Side-chain swaps in a minibinder against a bacterial protein-tyrosine-phosphatase

The target is a bacterial protein-tyrosine-phosphatase.

Target sequence: MPAENRLQSCPMVRVLFVCMGNICRSPIAQGIFEALVRREGLEGKIRADSAGTGSWHVGEPPDPRAQEAALRRGVEIGGQRARRISPEDCRAFDYILTMDEENYRAVRALCPDGRAEVRPFLDFADTPETEVPDPYYGGPEGFEHVTNLLEEAAEGLLEEIRRRHLGRGRAG

Starting binder: NRELEEQRELLRIAKEDYEKARAKYEAIKDGKLGEPQEVEIMGRILKFADGYDLEKYYRWTERIYRKNQREERRIIRRIRSQ

Here is the predicted structure of the unmutated complex.
């Protein structure tokens, strides 16, 4: 029965990337993941957004250094605007992916009933690192390191979403 | 040592931001926590929904400052052991 129903439309999978300010880590993660989703032809099945746990950058575009790092990978993020995560996000998203432990604790406190799958984003990367460092007080090498981690995690996340949520056909 | 010089510059920046955030929090903590706040940081005005959000920011800058202090000490120790 389930295999014969693969032609039916799959429910939309909604992903939220969360950091503190929503101007460095989560905008890059959103942009990279959206580009990957587009390249794979999955725009009709996967949607992404990002938000911050703090309010002090609300309305701002991504940090220019974050925009530069994303652009080196062919990804434009300058149209994004920072926003604060809200309780409605807990109900609207299937995955809420956090950059560090403080983000995780803040989201867990906001979303206590476990409806969204709240996980560290690096769970999806093949790395011993457990957190995406905040590059805000670092040099340009910090933004490159962060972006490399986010790329790897984005690839792993898409692979998991395909496996768990999408009726992917037999691999050739 | 170039690594040490770079770390000291990061430490200087982190300290300045922490001290500005702390000073603002201390000025408002006893009566204005429920009100929107603004702090000038690195030539920009940061706007906070309330003093509790400012406290979150202040505590984050404190953590970063302490981390950079530890990293400087680590680098100095490594240099001395070579």
């Amino acid at each position: 029965m389930p295999a014969e129903n693969r032609l039916q439309s799959c429910p939309m999978v909604r992903v939220l990337f969360v950091c503190m300010g929503n101007i460095c880590r989560s905008p890059i993660a959103q942009g990279i993941f959206e580009a990957l989703v587009r390249r794979e032809g999955l725009e009709g099945k996967i949607r992404a957004d990002s938000a911050g746990t703090g309010s002090w950058h609300v309305g701002e575009p991504p940090d220019p250094r974050a925009q530069e790092a994303a652009l080196r990978r062919g990804v434009e993020i300058g149209g994004q605007r920072a926003r604060r995560i809200s309780p409605e996000d807990c109900r609207a998203f299937d995955y809420i992916l956090t950059m560090d432990e403080e983000n995780y604790r803040a989201v867990r406190a906001l979303c206590p009933d476990g409806r969204a799958e709240v996980r560290p984003f690096l769970d999806f990367a093949d790395t011993p690192e457990t957190e995406v460092p905040d590059p805000y007080y670092g040099g340009p090498e910090g933004f490159e390191h962060v972006t490399n981690l986010l790329e790897e995690a984005a690839e792993g996340l898409l692979e998991e979403i395909r496996r768990r949520h999408l009726g992917r056909g037999r691999a050739g | 040592n170039r690594e040490l010089e770079e770390q000291r510059e990061l430490l200087r920046i982190a300290k300045e931001d922490y001290e500005k955030a702390r000073a603002k929090y201390e000025a408002i903590k006893d009566g204005k926590l429920g009100e929107p706040q603004e702090v000038e940081i690195m030539g920009r005005i940061l706007k906070f929904a309330d003093g509790y959000d400012l406290e979150k920011y202040y505590r984050w800058t404190e953590r970063i400052y302490r981390k950079n202090q530890r990293e400087e000490r680590r680098i100095i120790r490594r240099i001395r052991s070579q």

All structures and binding outcomes below are computed predictions, not measurements.

Trial 1. The Asp53Glu + Tyr57Val variant is predicted to bind less tightly than the starting design, which remains the running best. Both positions are on binder helix 2. Asp53 hydrogen-bonds to the backbone and side chain of target Ser55 and forms a salt bridge with target Arg84, while both Asp53 and Tyr57 rest against target Trp56. The variant cannot be placed reliably on the target. Valine may be too short to replace the aromatic ring, but this trial cannot separate the two swaps.

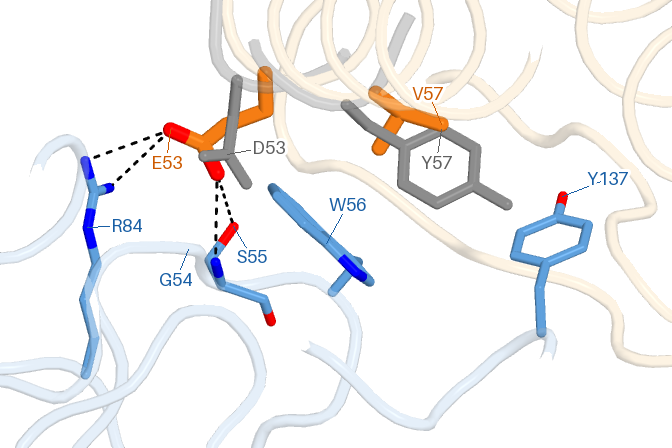
Asp53Glu + Tyr57Val near target Ser55, Trp56 and Arg84, with old side chains in gray, new ones in orange and target residues in blue. Each close-up shows one of several predicted models, with close polar atoms joined by dashes; the text goes by what most predictions agree on, which may be fewer bonds.

Trial 2. The Met42Arg + Lys56Val variant's predicted affinity rises far above that of the running best. In a binder loop, Met42 has no consistent partner, and Arg42 only grazes target Tyr136. On helix 2, Lys56 lies against target Thr53 and Trp56, whereas Val56 keeps just the Trp56 contact. A compact hydrophobic group may suit that indole ring better than a flexible, charged lysine, although neither swap is tested alone. Both are carried forward.

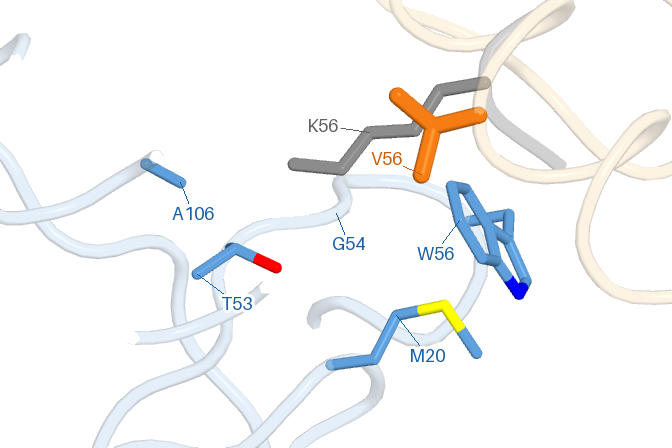
Lys56Val with target Met20, Thr53, Gly54 and Trp56.

Trial 3. For the Ile13Met variant, the modelled interface binds about as well as the running best, so Ile13 stays. Either side chain at this helix 1 position only brushes target Tyr137, which may be why one hydrophobic residue can stand in for the other. Binder Leu10 picks up a contact with target Gly138, to no evident benefit.

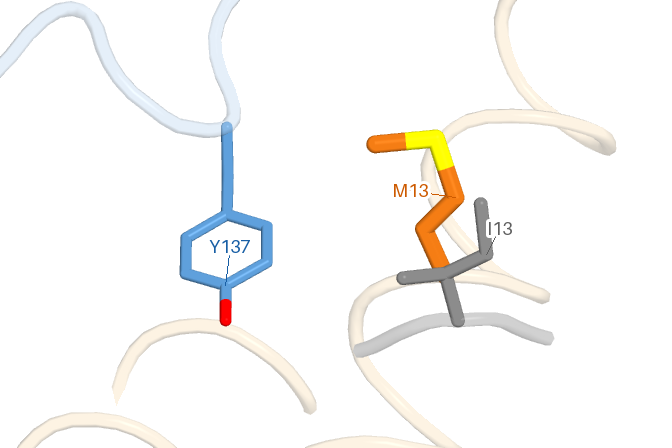
Ile13Met beside target Tyr137.

Trial 4. Here's the takeaway for Lys47Leu: predicted binding holds steady. On binder strand 2, lysine and leucine alike make only glancing contact with target Ser55 and Trp56. The side chain seems too peripheral for the lost charge or added hydrophobicity to matter, and the running best keeps Lys47.

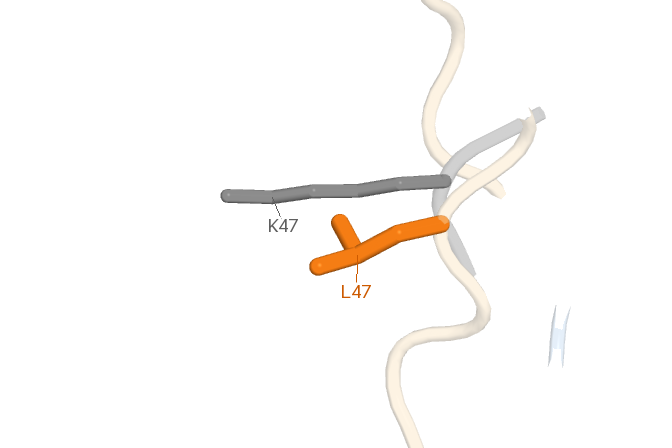
Lys47Leu, with no target residue near enough to be drawn.

Trial 5. Bearing the Trp60Arg swap, the binder is expected to bind with roughly unchanged strength. Trp60, on helix 2, fits against target Met20, Asp134, Tyr136 and Tyr137 and hydrogen-bonds to Asp134. Arg60 keeps the Met20 contact and forms salt bridges with target Asp100, Glu102 and Asp134, but sits near the positive charge of target Arg25. Elsewhere, binder Leu10 meets target Gly138 and binder Arg42 hydrogen-bonds to target Tyr136. The gains plausibly offset the lost aromatic packing and the repulsion. Trp60 is retained.

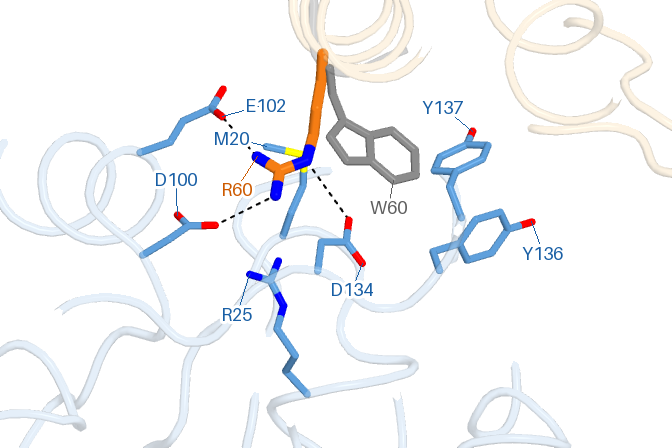
Trp60Arg among target Met20, Arg25, Asp100, Glu102, Asp134, Tyr136 and Tyr137.

Trial 6. If we introduce Asp17Leu, the prediction is much looser binding. Asp17, on helix 1, hydrogen-bonds to target Tyr137, which a leucine side chain cannot do. Losing that polar partner may contribute, but the variant has no dependable bound structure in which to check. Asp17 stays.

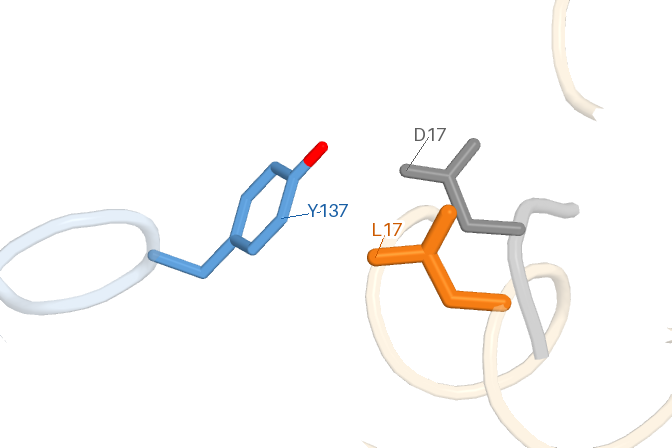
Asp17Leu next to target Tyr137.

Trial 7. The Arg44His variant is predicted to bind about as tightly as the running best. Arg44, on strand 2, forms a salt bridge with target Glu60, while His44 finds no lasting contact. That suggests the ion pair adds little, as is common where water competes for the charges. The swap is not carried forward.

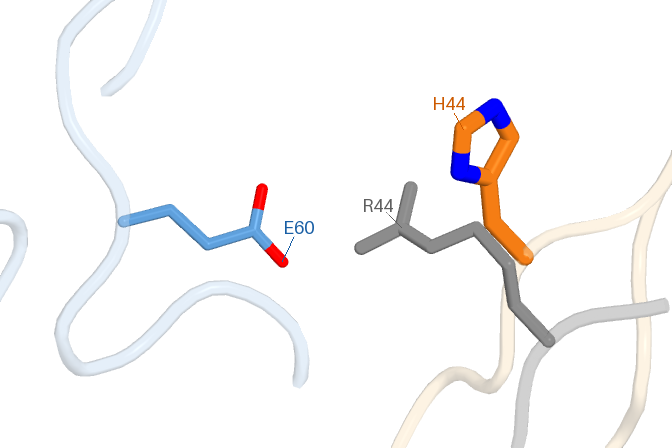
Arg44His with target Glu60.

Trial 8. The Arg44Met + Phe48Trp variant's computed affinity sinks far below that of the running best, and neither swap is kept. Met44 gives up the salt bridge to target Glu60. Further along strand 2, Trp48 leans on target Trp56 as Phe48 does. Since losing the same bridge is tolerated in trial 7, suspicion falls on the bulkier ring at 48, though the contacts alone do not explain the drop.

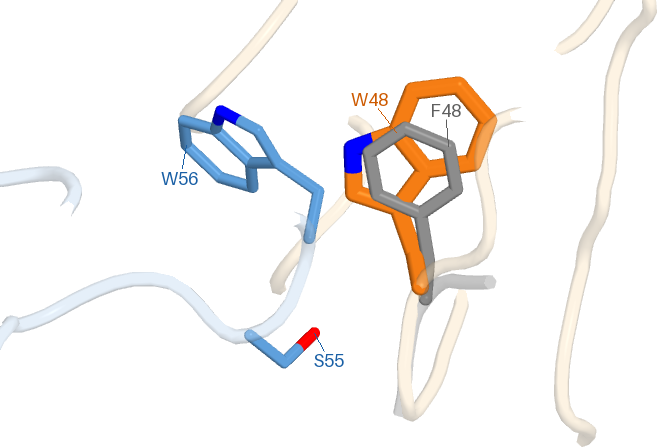
Phe48Trp beside target Ser55 and Trp56.

Trial 9. For the Tyr57Ile + Trp60Gln variant, the interface is predicted to bind far worse, and no trustworthy complex emerges. Helix 2 loses two aromatic side chains at once: Tyr57 against target Trp56, and Trp60 against target Met20, Asp134, Tyr136 and Tyr137. The smaller replacements probably cannot cover those surfaces, and glutamine lacks the charge that may compensate in Arg60. Each swap's share is unknown, and both are dropped.

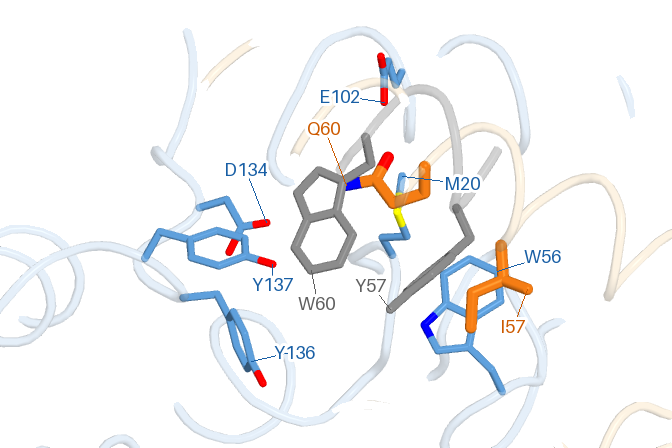
Tyr57Ile + Trp60Gln with target Met20, Trp56, Asp134, Tyr136 and Tyr137.

Trial 10. The takeaway for Lys47Arg + Phe48Trp is that modelled binding deteriorates sharply. In the running best, Lys47 only skims target Ser55 and Trp56, while Phe48 sits against Trp56. The variant's placement is too uncertain to read contacts from. Lysine to arginine is conservative, and Trp48 is shared with trial 8, so the larger ring is again the likelier cause, though it is not isolated. The running best stands.

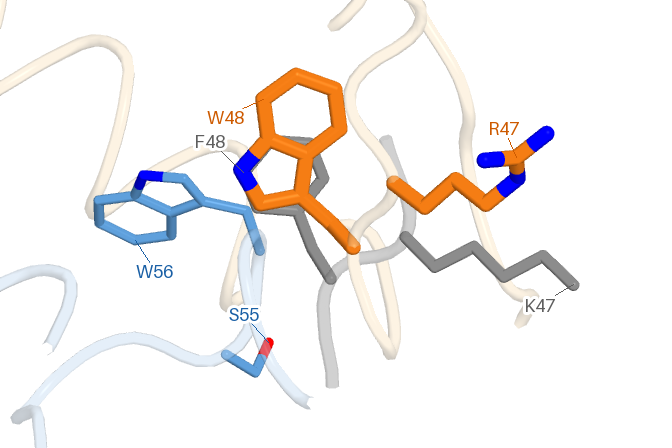
Lys47Arg + Phe48Trp near target Ser55 and Trp56.

Trial 11. Bearing Phe48Tyr, the binder is predicted to bind much less strongly, so Phe48 stays. The swap adds only a hydroxyl to the ring that meets target Trp56, yet the binder no longer settles into a convincing bound position. Together with the tryptophan variants, this suggests a snug site with little tolerance for extra bulk or polarity.

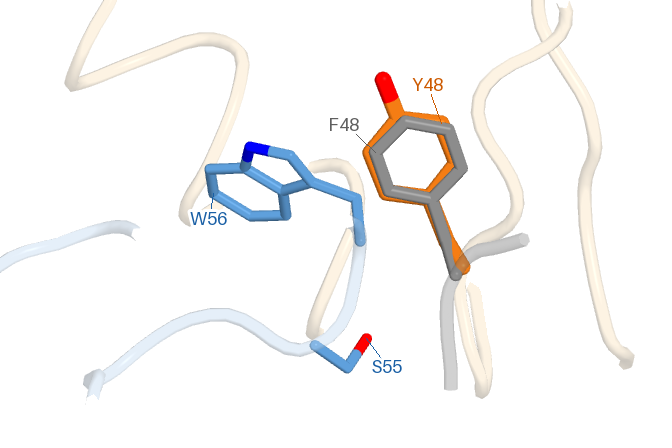
Phe48Tyr with target Ser55 and Trp56.

Trial 12. If we introduce Asp53Glu alone, we see steady binding in the prediction. Glutamate preserves the hydrogen bonds to target Ser55, the salt bridge to target Arg84 and the contact with target Trp56. It adds packing against target Gly54 and Ser55, while binder Ala49 loses its backbone hydrogen bond to Ser55. A carboxylate of either length apparently serves, which points toward Tyr57Val as the trouble in trial 1, albeit in a different background. Asp53 is retained.

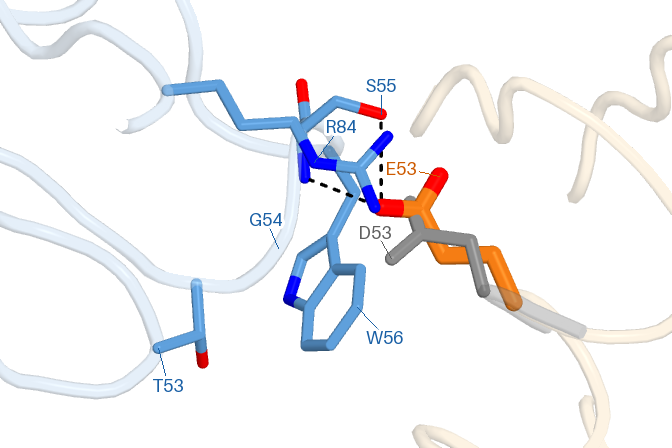
Asp53Glu with target Gly54, Ser55, Trp56 and Arg84.

Trial 13. The Ala14Val variant is predicted to bind more tightly than the running best. On helix 1, Ala14 scarcely reaches target Tyr137, whereas Val14 packs against it. Binder Leu10 and Thr61 also come into contact with that tyrosine. The added methyl groups likely fill a gap and help both helices enclose the ring. Val14 joins the running best.

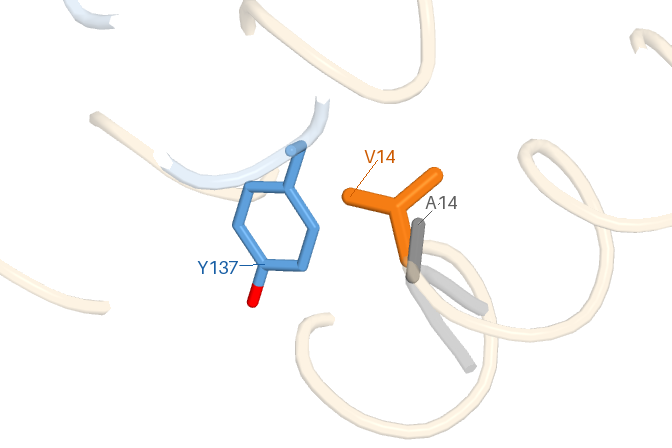
Ala14Val beside target Tyr137.

Trial 14. The Asp53Glu + Trp60Tyr variant's expected affinity stays level with the running best. Glu53 behaves as in trial 12, again at the cost of binder Ala49's hydrogen bond. Tyr60 lies against target Met20, Asp134 and Tyr137, giving up target Tyr136 but making a hydrogen bond to Asp134 that Trp60 lacks in the current running best. Binder Leu10 shifts from target Tyr137 to Gly138. These small trades seem to cancel, and neither swap is kept.

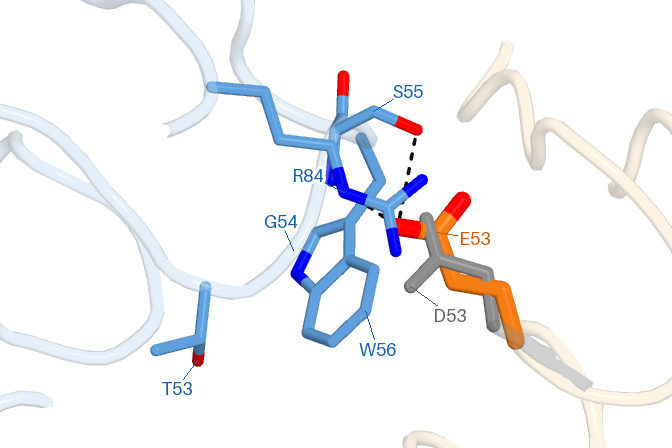
Asp53Glu near target Thr53, Gly54, Ser55, Trp56 and Arg84.

Trial 15. For the Asp17Arg variant, the computed interface binds far worse. Like aspartate, arginine both touches and hydrogen-bonds to target Tyr137. Binder Thr61 loses its contact with that tyrosine, while binder Trp60 regains its hydrogen bond to target Asp134. These changes do not readily explain so large a drop. Read alongside Asp17Leu, the result suggests that a short, acidic side chain matters more than simply having a hydrogen bond. Asp17 stays.

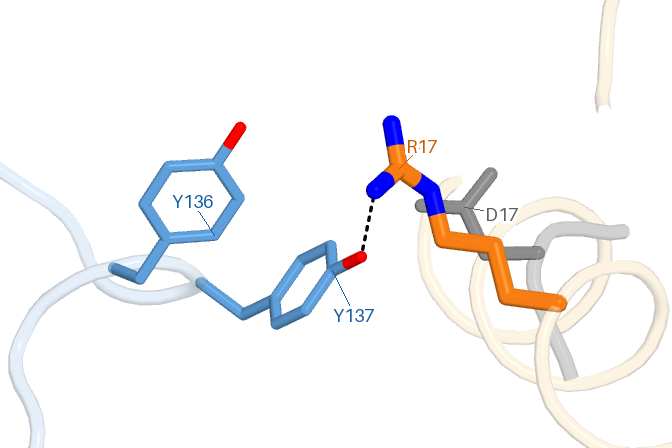
Asp17Arg with target Tyr136 and Tyr137.

Trial 16. Here's the takeaway for Ile64Glu: predicted binding improves. On helix 2, both isoleucine and glutamate rest against target Tyr137. Binder Trp60 recovers its hydrogen bond to target Asp134, and binder Leu10 moves from target Tyr137 to Gly138. Glutamate may pack through its methylene groups while leaving its charge in water, but it gains no partner on the target, so the cause is uncertain. The swap is kept.

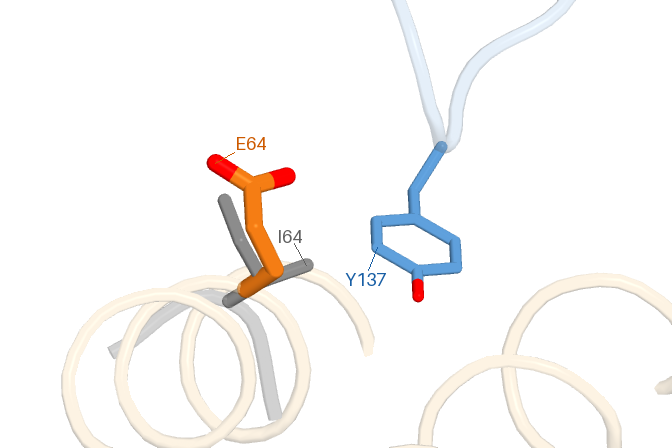
Ile64Glu next to target Tyr137.

The best design overall carries Ala14Val + Met42Arg + Lys56Val + Ile64Glu. It has a confidently modelled interface and is predicted to bind far better than the starting design.

Final binder: NRELEEQRELLRIVKEDYEKARAKYEAIKDGKLGEPQEVEIRGRILKFADGYDLEVYYRWTEREYRKNQREERRIIRRIRSQ

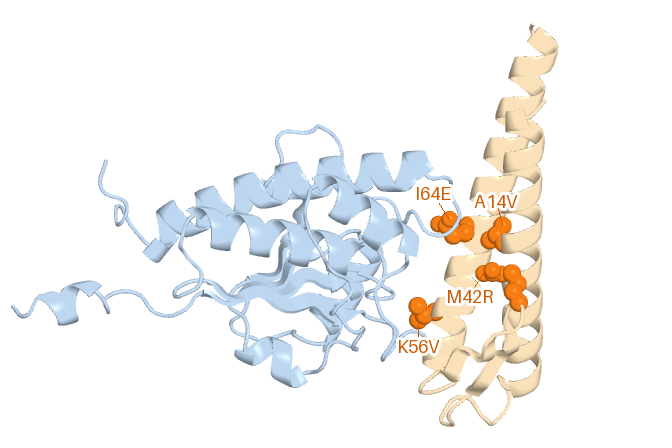
The whole final complex, with the target in pale blue, the binder in pale orange and side chains that differ from the start as orange spheres.

So what does this target want? The predictions favor close packing around two of its aromatic loop residues, Trp56 and Tyr137. Around target Trp56, they favor phenylalanine at binder position 48, probably an aromatic ring at 57, and valine at 56, whose benefit is seen only together with Arg42. Around target Tyr137, they favor a small branched hydrophobe at binder position 14, aspartate at 17, and glutamate over isoleucine at 64.

Binder position 53 can serve target Ser55 and Arg84 with either acidic residue. Position 60 accepts a large aromatic against target Met20 and Asp134, or an arginine that pairs with the nearby acids. Positions 13, 44 and 47 tolerate the single swaps tried but gain nothing from them. The predictions argue against a larger or more polar ring at 48, leucine or arginine at 17, and replacing the aromatics at 57 and 60 together with smaller side chains.